Student: The target is a twin-arginine translocation pathway signal protein from Pseudomonadota, possibly just one domain of it, and the binder is a nanobody.

Target: MPSRRDALAGMAGLAMLGGSAAPALAAPPRPTVVVEQTLLKALPGKADALGRFLAANWLVMDQQALDQGLFTGFWLARSAPGFEAWDYAMQVGYPTALGFEDAATAAGFEAIRTAHKTVLIEGEGLAQLGRIIGSQRLDVVAVRGFAAQV

Starting nanobody: EVQLVESGGGLVQPGGSLRLSCAASGRPLRTIAYAWFRQAPGQEREFVAGILRFYGVTLYADSVRGRFTNSRDNSKNTLYLQMNSLRAEDTAVYYCAALASYNVESPNKRRPNDYWGQGTLVTVSS

The two are predicted to dock like this:
Amino acid sequence: MPSRRDALAGMAGLAMLGGSAAPALAAPPRPTVVVEQTLLKALPGKADALGRFLAANWLVMDQQALDQGLFTGFWLARSAPGFEAWDYAMQVGYPTALGFEDAATAAGFEAIRTAHKTVLIEGEGLAQLGRIIGSQRLDVVAVRGFAAQV
Amino acid sequence: EVQLVESGGGLVQPGGSLRLSCAASGRPLRTIAYAWFRQAPGQEREFVAGILRFYGVTLYADSVRGRFTNSRDNSKNTLYLQMNSLRAEDTAVYYCAALASYNVESPNKRRPNDYWGQGTLVTVSS
């Protein structure tokens, strides 16, 4: 039964009965309730290098944040050929209505960002590869077909 | 609930430098970016510089790129604008803002849920 409802059945089988301490229950997966989307446009001829920059820098930091439970997920997508408004969309999902404004989340990601050593792409950083053309908060209305039923 | 207070404006000669500060207090709900705007007499308010909260990416209007540096000190919850190589056309009231969204094609548009300081005057004159 792949659905959400009793998707916690496997977790229920881990409950200890009558022990001196209940086992730590696996927390249910936290749904994404806020997404922050950042749109980027590459400078002329820089779209492939911009993608490599984002993968080597932003996705690395985002993976660390995901591993620490600060994010619920992230997504980097490249626009289809012929689309001119932006080349990349970066989305990061959060488990709280505050999103990045949650104090523990903000502090945790700041530590990740401060520790990160920027990887240049053929000597170029973000400013030589592209521009941020938009950034906004998206409140999640619905999600289906995502998140493992564990 | 965010309150922003600018300081550091003043009179400076062309070619000179100033550093503006913006002390932020309160919880920055729904803020995507902190930014500086400016307004000269008789002109529309225009975007100058910003910093996205998320990856710490700095943003600049073309007219100031290379001369101004935007930065943030999270320990003091303070935003800075270092202005070098000042020109007469930089004369304006400078405002700090906490922005709920950013769009490069409409950087000057005022939006709901943005917060603004009261401004600090910069005069570049010989």
């Amino acid at each position: 039964m792949p659905s959400r409802r009793d998707a916690l059945a496997g977790m229920a089988g881990l409950a200890m009965l009558g022990g001196s301490a209940a086992p730590a229950l696996a927390a249910p997966p936290r749904p994404t309730v806020v997404v922050e989307q950042t749109l980027l446009k590459a400078l002329p001829g820089k779209a492939d290098a911009l993608g490599r920059f984002l993968a080597a820098n932003w996705l690395v930091m985002d993976q660390q944040a995901l591993d620490q439970g600060l994010f619920t997920g992230f997504w980097l997508a490249r626009s289809a050929p012929g689309f001119e408004a932006w080349d990349y969309a970066m989305q990061v999902g959060y488990p709280t209505a505050l999103g990045f404004e949650d104090a523990a989340t903000a502090a945790g990601f700041e530590a990740i960002r401060t520790a990160h050593k920027t990887v240049l792409i053929e000597g170029e950083g973000l400013a030589q590869l592209g521009r941020i053309i938009g950034s906004q908060r998206l409140d999640v209305v619905a999600v289906r077909g995502f998140a493992a039923q564990v | 609930e965010v309150q922003l207070v600018e300081s550091g404006g003043g009179l400076v000669q062309p070619g000179g430098s100033l550093r503006l500060s913006c002390a932020a207090s309160g919880r920055p709900l729904r803020t995507i970016a902190y930014a500086w705007f400016r307004q000269a007499p008789g002109q529309e308010r225009e975007f100058v510089a910003g910093i996205l909260r998320f990856y710490g990416v700095t943003l600049y209007a073309d007219s100031v790129r290379g001369r101004f540096t935007n930065s943030r000190d999270n320990s003091k919850n303070t935003l800075y604008l270092q202005m070098n190589s000042l020109r007469a056309e930089d004369t304006a009231v400078y405002y700090c803002a906490a922005l709920a969204s950013y769009n490069v094609e409409s950087p000057n548009k005022r939006r709901p849920n943005d917060y603004w300081g009261q401004g600090t005057l910069v005069t570049v004159s010989s």

Where is the site?

Tutor: It spans helices bearing the target's W58, D62 and F109, a loop with F100 and E101, and strands including R131 to Q136. Nanobody numbering is simply sequential. Every structure and outcome here is computed rather than measured.

Student: Each mutant builds on the incumbent, the best design so far. What does Y102A do? The binder's Y102, in CDR3, lies against the target's I132, I133 and G134 and hydrogen-bonds to S135, backbone to backbone.

Tutor: It is predicted to bind far worse, with no reliable pose. Alanine keeps the backbone groups, so the ring probably holds them in place against the strand.

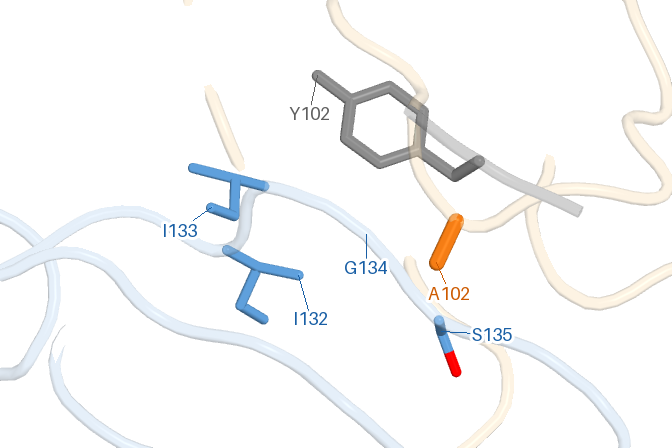
Y102A beside the target's I132 to S135, with the old side chain gray, the new one orange and target residues blue. Each close-up shows one of several predicted models, with close polar atoms joined by dashes; only those that persist from model to model count as bonds in the text.

Student: And Y55I in CDR2? The tyrosine contacts the target's W58, M61 and F109 and hydrogen-bonds to D62.

Tutor: This ranks far lower, and its placement is uncertain. Isoleucine is hydrophobic but lacks both the flat ring and the hydroxyl, which likely suit an aromatic patch edged by an acid.

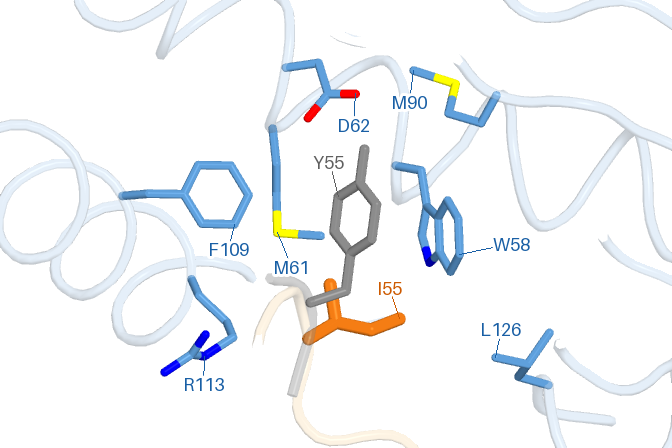
Y55I with the target's W58, M61, D62 and F109.

Student: What about L29I, R53F and Y102A together? L29 in CDR1 grazes the target's L98 and E101, R53 in CDR2 rests on F100 and forms a salt bridge with E101, and Y102 lines the strand.

Tutor: The mutant is predicted to bind far worse and has no dependable pose. Y102A does that alone, so we cannot judge the other two mutations from this.

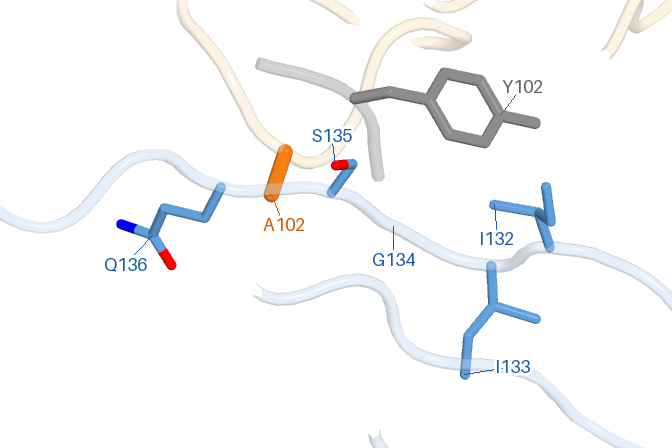
Y102A, from the triple mutant, with the target's I132 to Q136.

Student: In CDR1, R30 hydrogen-bonds through its backbone to the target's E101 and sits near the like-charged R137. How does R30G fare?

Tutor: It ranks lower. Glycine only brushes E101 and R137. The repulsion goes, but so does the hydrogen bond, perhaps because the loop becomes too flexible.

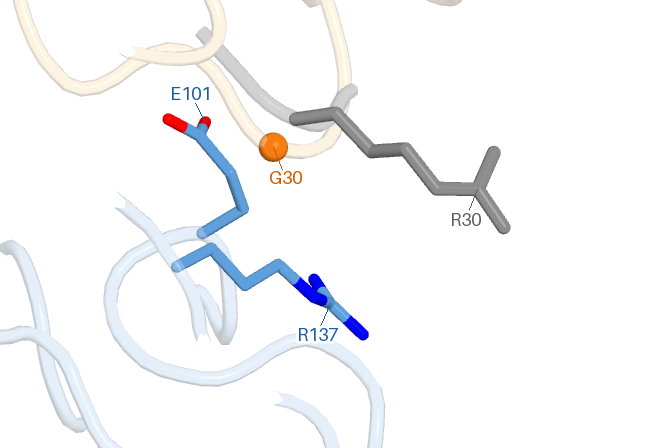
R30G with the target's E101 and R137.

Student: And I32V, trimming a CDR1 residue that meets the target's E36, S135 and Q136?

Tutor: It is predicted to bind worse, with no clear pose. Valine may be too short to fill that space, though this is only an inference.

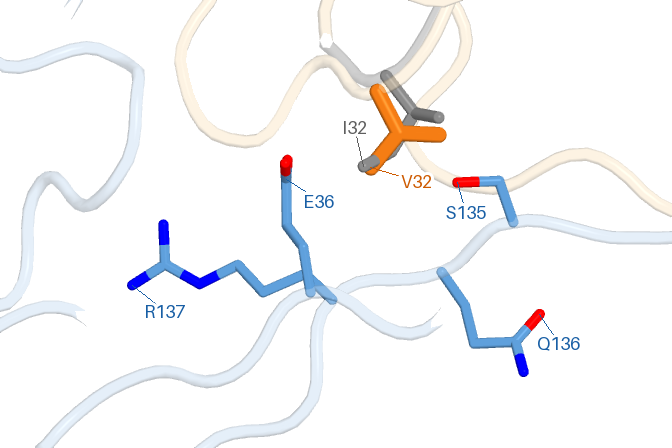
I32V with the target's E36, S135 and Q136.

Student: What about L29I alone, where leucine skims the target's L98 and E101?

Tutor: The ranking is about unchanged. Isoleucine just grazes E101, and the binder's Y102 loses contact with I132. So peripheral a position probably tolerates either shape, and the starting design remains the incumbent.

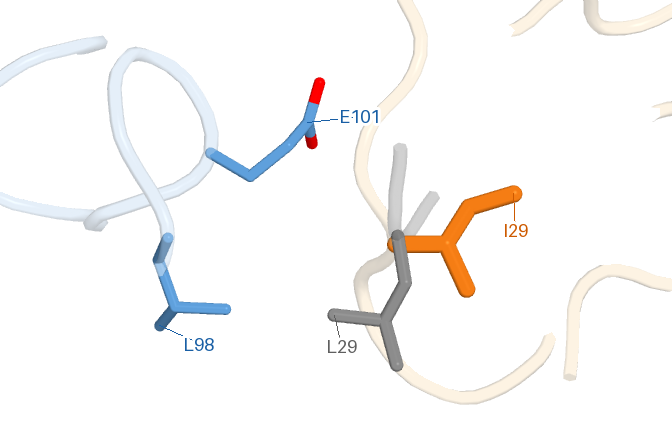
L29I with the target's L98 and E101.

Student: F54 in CDR2 nestles among the target's F71, V92, F100 and F109. What happens with F54P?

Tutor: It ranks higher and becomes the incumbent. Proline keeps only F100 and F109. Elsewhere, the binder's Y55 leaves M61, and its R65 moves away from the like-charged R131. The contacts don't clearly explain the gain, but proline may stiffen the loop while remaining nonpolar.

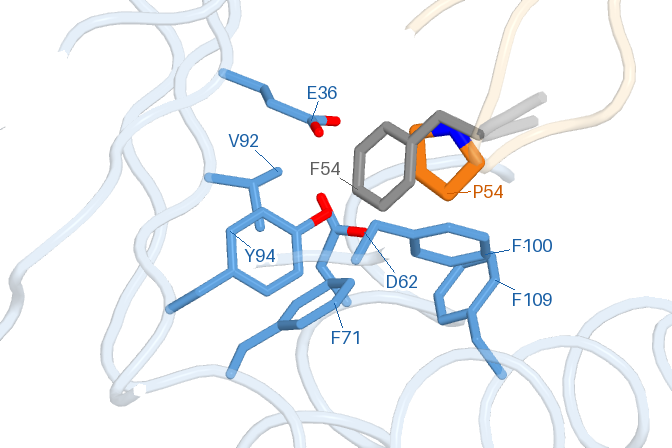
F54P with the target's F71, V92, F100 and F109.

Student: And V104E in CDR3? Valine lies on the target's I133 and shares a backbone hydrogen bond with it.

Tutor: This mutant is predicted to bind better and takes over as incumbent. Glutamate keeps the I133 contacts and reaches R131 to form a salt bridge, the likely source of the gain. The binder's Y34 also gains a hydrogen bond to E101, while its R27 loses contact there.

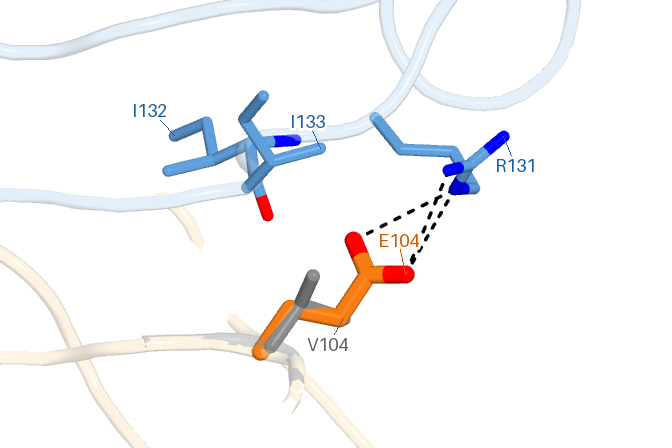
V104E with the target's R131, I132 and I133.

Student: Next door, N103 only lightly touches the target's I133 and G134. What does N103L do?

Tutor: It ranks about level, so the incumbent stays. Leucine makes the same faint contacts, presumably burying too little surface to matter.

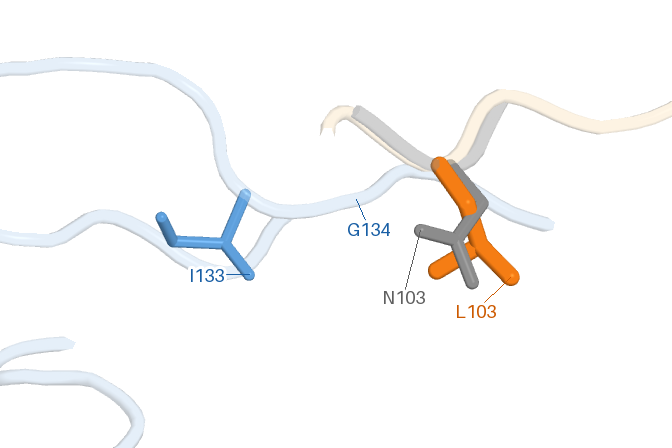
N103L with the target's I133 and G134.

Student: How about Y102Q, replacing the ring that covers the target's I132 to G134 and whose backbone bonds to S135?

Tutor: The mutant ranks far lower. Glutamine scarcely reaches S135 and the pose shifts, with the binder's R30 trading a salt bridge to D139 for one to E110. As with alanine, the broad ring seems to be what is missed.

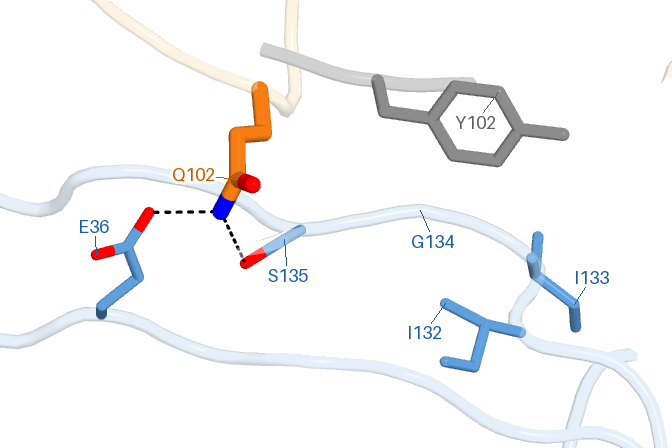
Y102Q with the target's E36 and I132 to S135.

Student: What of R30E, R53K and P107V together? In the incumbent, R30 pairs with the target's D139 but presses against the like-charged R137. R53 bridges to E36 and E101 and rests on F100. P107 in CDR3 has no consistent target contact.

Tutor: The combination is predicted to bind better, and all three mutations carry forward. E30 sits against A106, K53 keeps E36 and F100, and V107 still makes no steady contact. The binder's T31 gains packing against E101 and A106, and its framework R72 forms a salt bridge with E110, though its I32 leaves S135 and Y34 loses its bond to E101. Relieving repulsion from R137 may help, but no single mutation can take the credit.

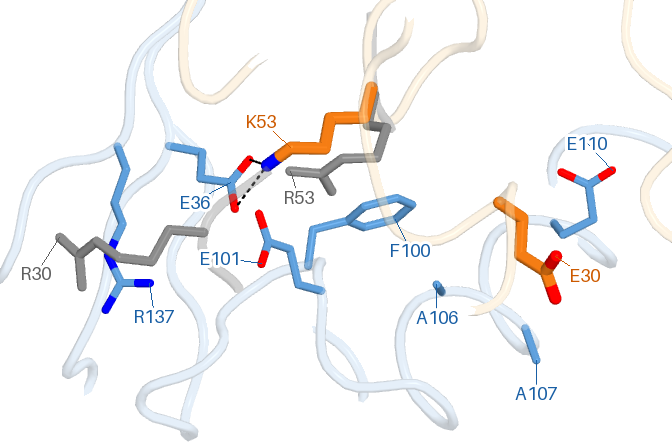
R53K and R30E with target residues including E36, F100, E101, A106 and R137.

Student: And P54E, where proline sits against the target's F100 and F109?

Tutor: It is predicted to bind far worse, and no convincing pose emerges. Phenylalanine and proline are both nonpolar, whereas glutamate would probably bury a charge among aromatic rings.

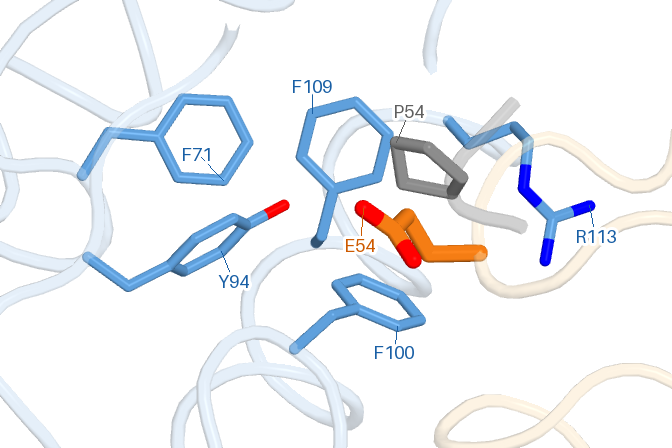
P54E overlaid on the incumbent's pose, with the target's F71, Y94, F100 and F109.

Student: By now the binder's I32 merely brushes the target's E101. What does I32R do?

Tutor: Predicted binding is about the same, and the mutation is not kept. Arginine packs against E101 and forms a salt bridge, but the cost of stripping water from both charges may cancel the benefit.

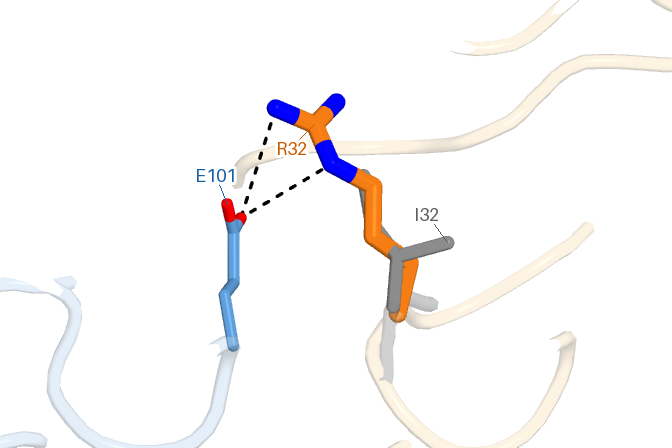
I32R with the target's E101.

Student: How does Y55N fare? The tyrosine now contacts the target's W58, M90 and F109 and still hydrogen-bonds to D62.

Tutor: It ranks far lower, with no trustworthy pose. Asparagine can hydrogen-bond but is short and polar. Together with isoleucine, it suggests that neither polarity nor hydrophobicity alone replaces tyrosine.

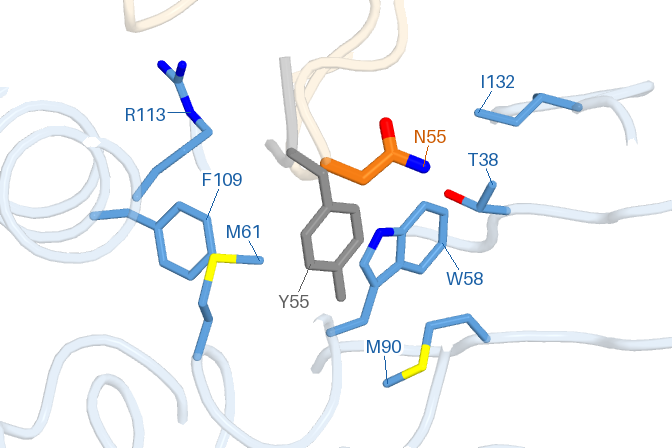
Y55N overlaid on the incumbent's pose, with the target's W58, M61, M90 and F109.

Student: What about V57W in CDR2, where valine touches the target's L126 and I132?

Tutor: That mutant is predicted to bind far worse. Tryptophan keeps L126 and reaches the target's F53, N57, W58, M61 and T118, but leaves I132. The binder's E30, T31 and Y102 lose contacts with A106, E101 and I133, respectively. The bulky ring may lever the nanobody away from its other anchors.

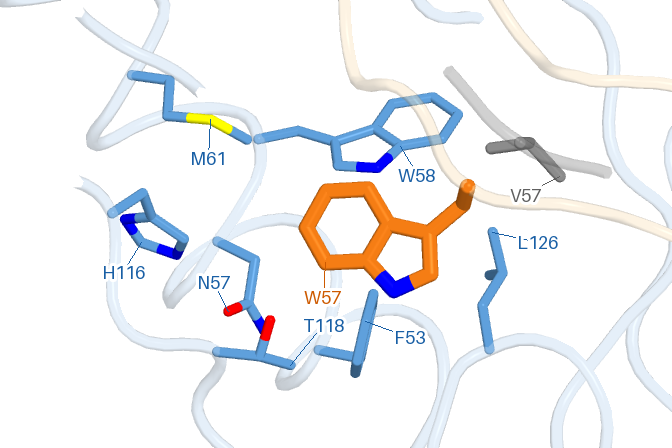
V57W with the target's F53, N57, W58, M61, T118 and L126.

Student: And E104R? The glutamate forms a salt bridge with the target's R131, and packs against and backbone-bonds to I133.

Tutor: It ranks far lower and cannot be placed with confidence. Arginine would face another positive charge. With glutamate above valine and arginine below, charge is the likely explanation.

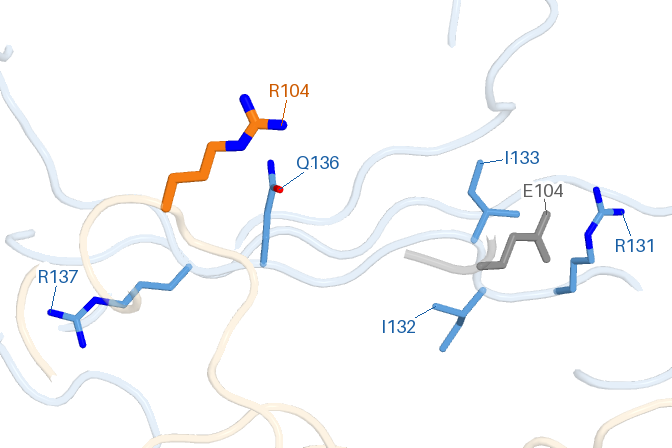
E104R overlaid on the incumbent's pose, with the target's R131, I132 and I133.

Student: Which design is best overall?

Tutor: The incumbent carrying R30E, R53K, F54P, V104E and P107V. It is predicted to bind far better than the start, with a confidently modelled interface.

Final nanobody: EVQLVESGGGLVQPGGSLRLSCAASGRPLETIAYAWFRQAPGQEREFVAGILKPYGVTLYADSVRGRFTNSRDNSKNTLYLQMNSLRAEDTAVYYCAALASYNEESVNKRRPNDYWGQGTLVTVSS

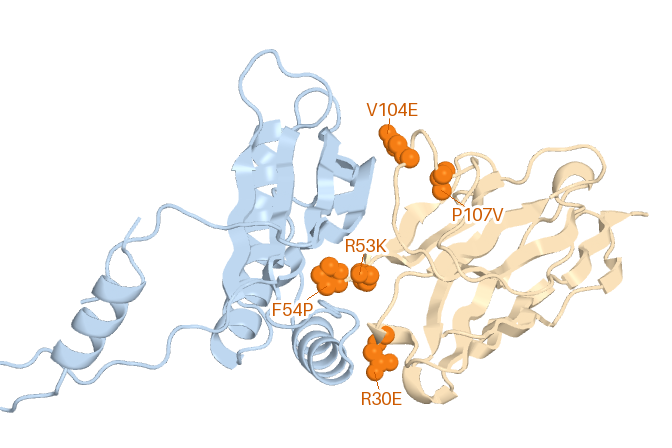
The final complex, with the target pale blue, the binder pale orange and side chains that differ from the start as orange spheres.

Student: So what does this target want from a binder?

Tutor: The predictions favor two tyrosine anchors: binder position 55 against the target's W58, M90 and F109, hydrogen-bonded to D62, and position 102 along I132 to S135. They favor an acid at 104 facing R131, a compact nonpolar residue such as proline at 54 against F100 and F109, and a modest hydrophobic one at 57 by L126 and I132. The binder's K53 and R72 pair with the target's E36 and E110, although neither is tested alone. Conversely, the predictions disfavor shrinking either tyrosine, an acid at 54, a positive charge at 104, tryptophan at 57 and, in the starting design, glycine at 30 or valine at 32.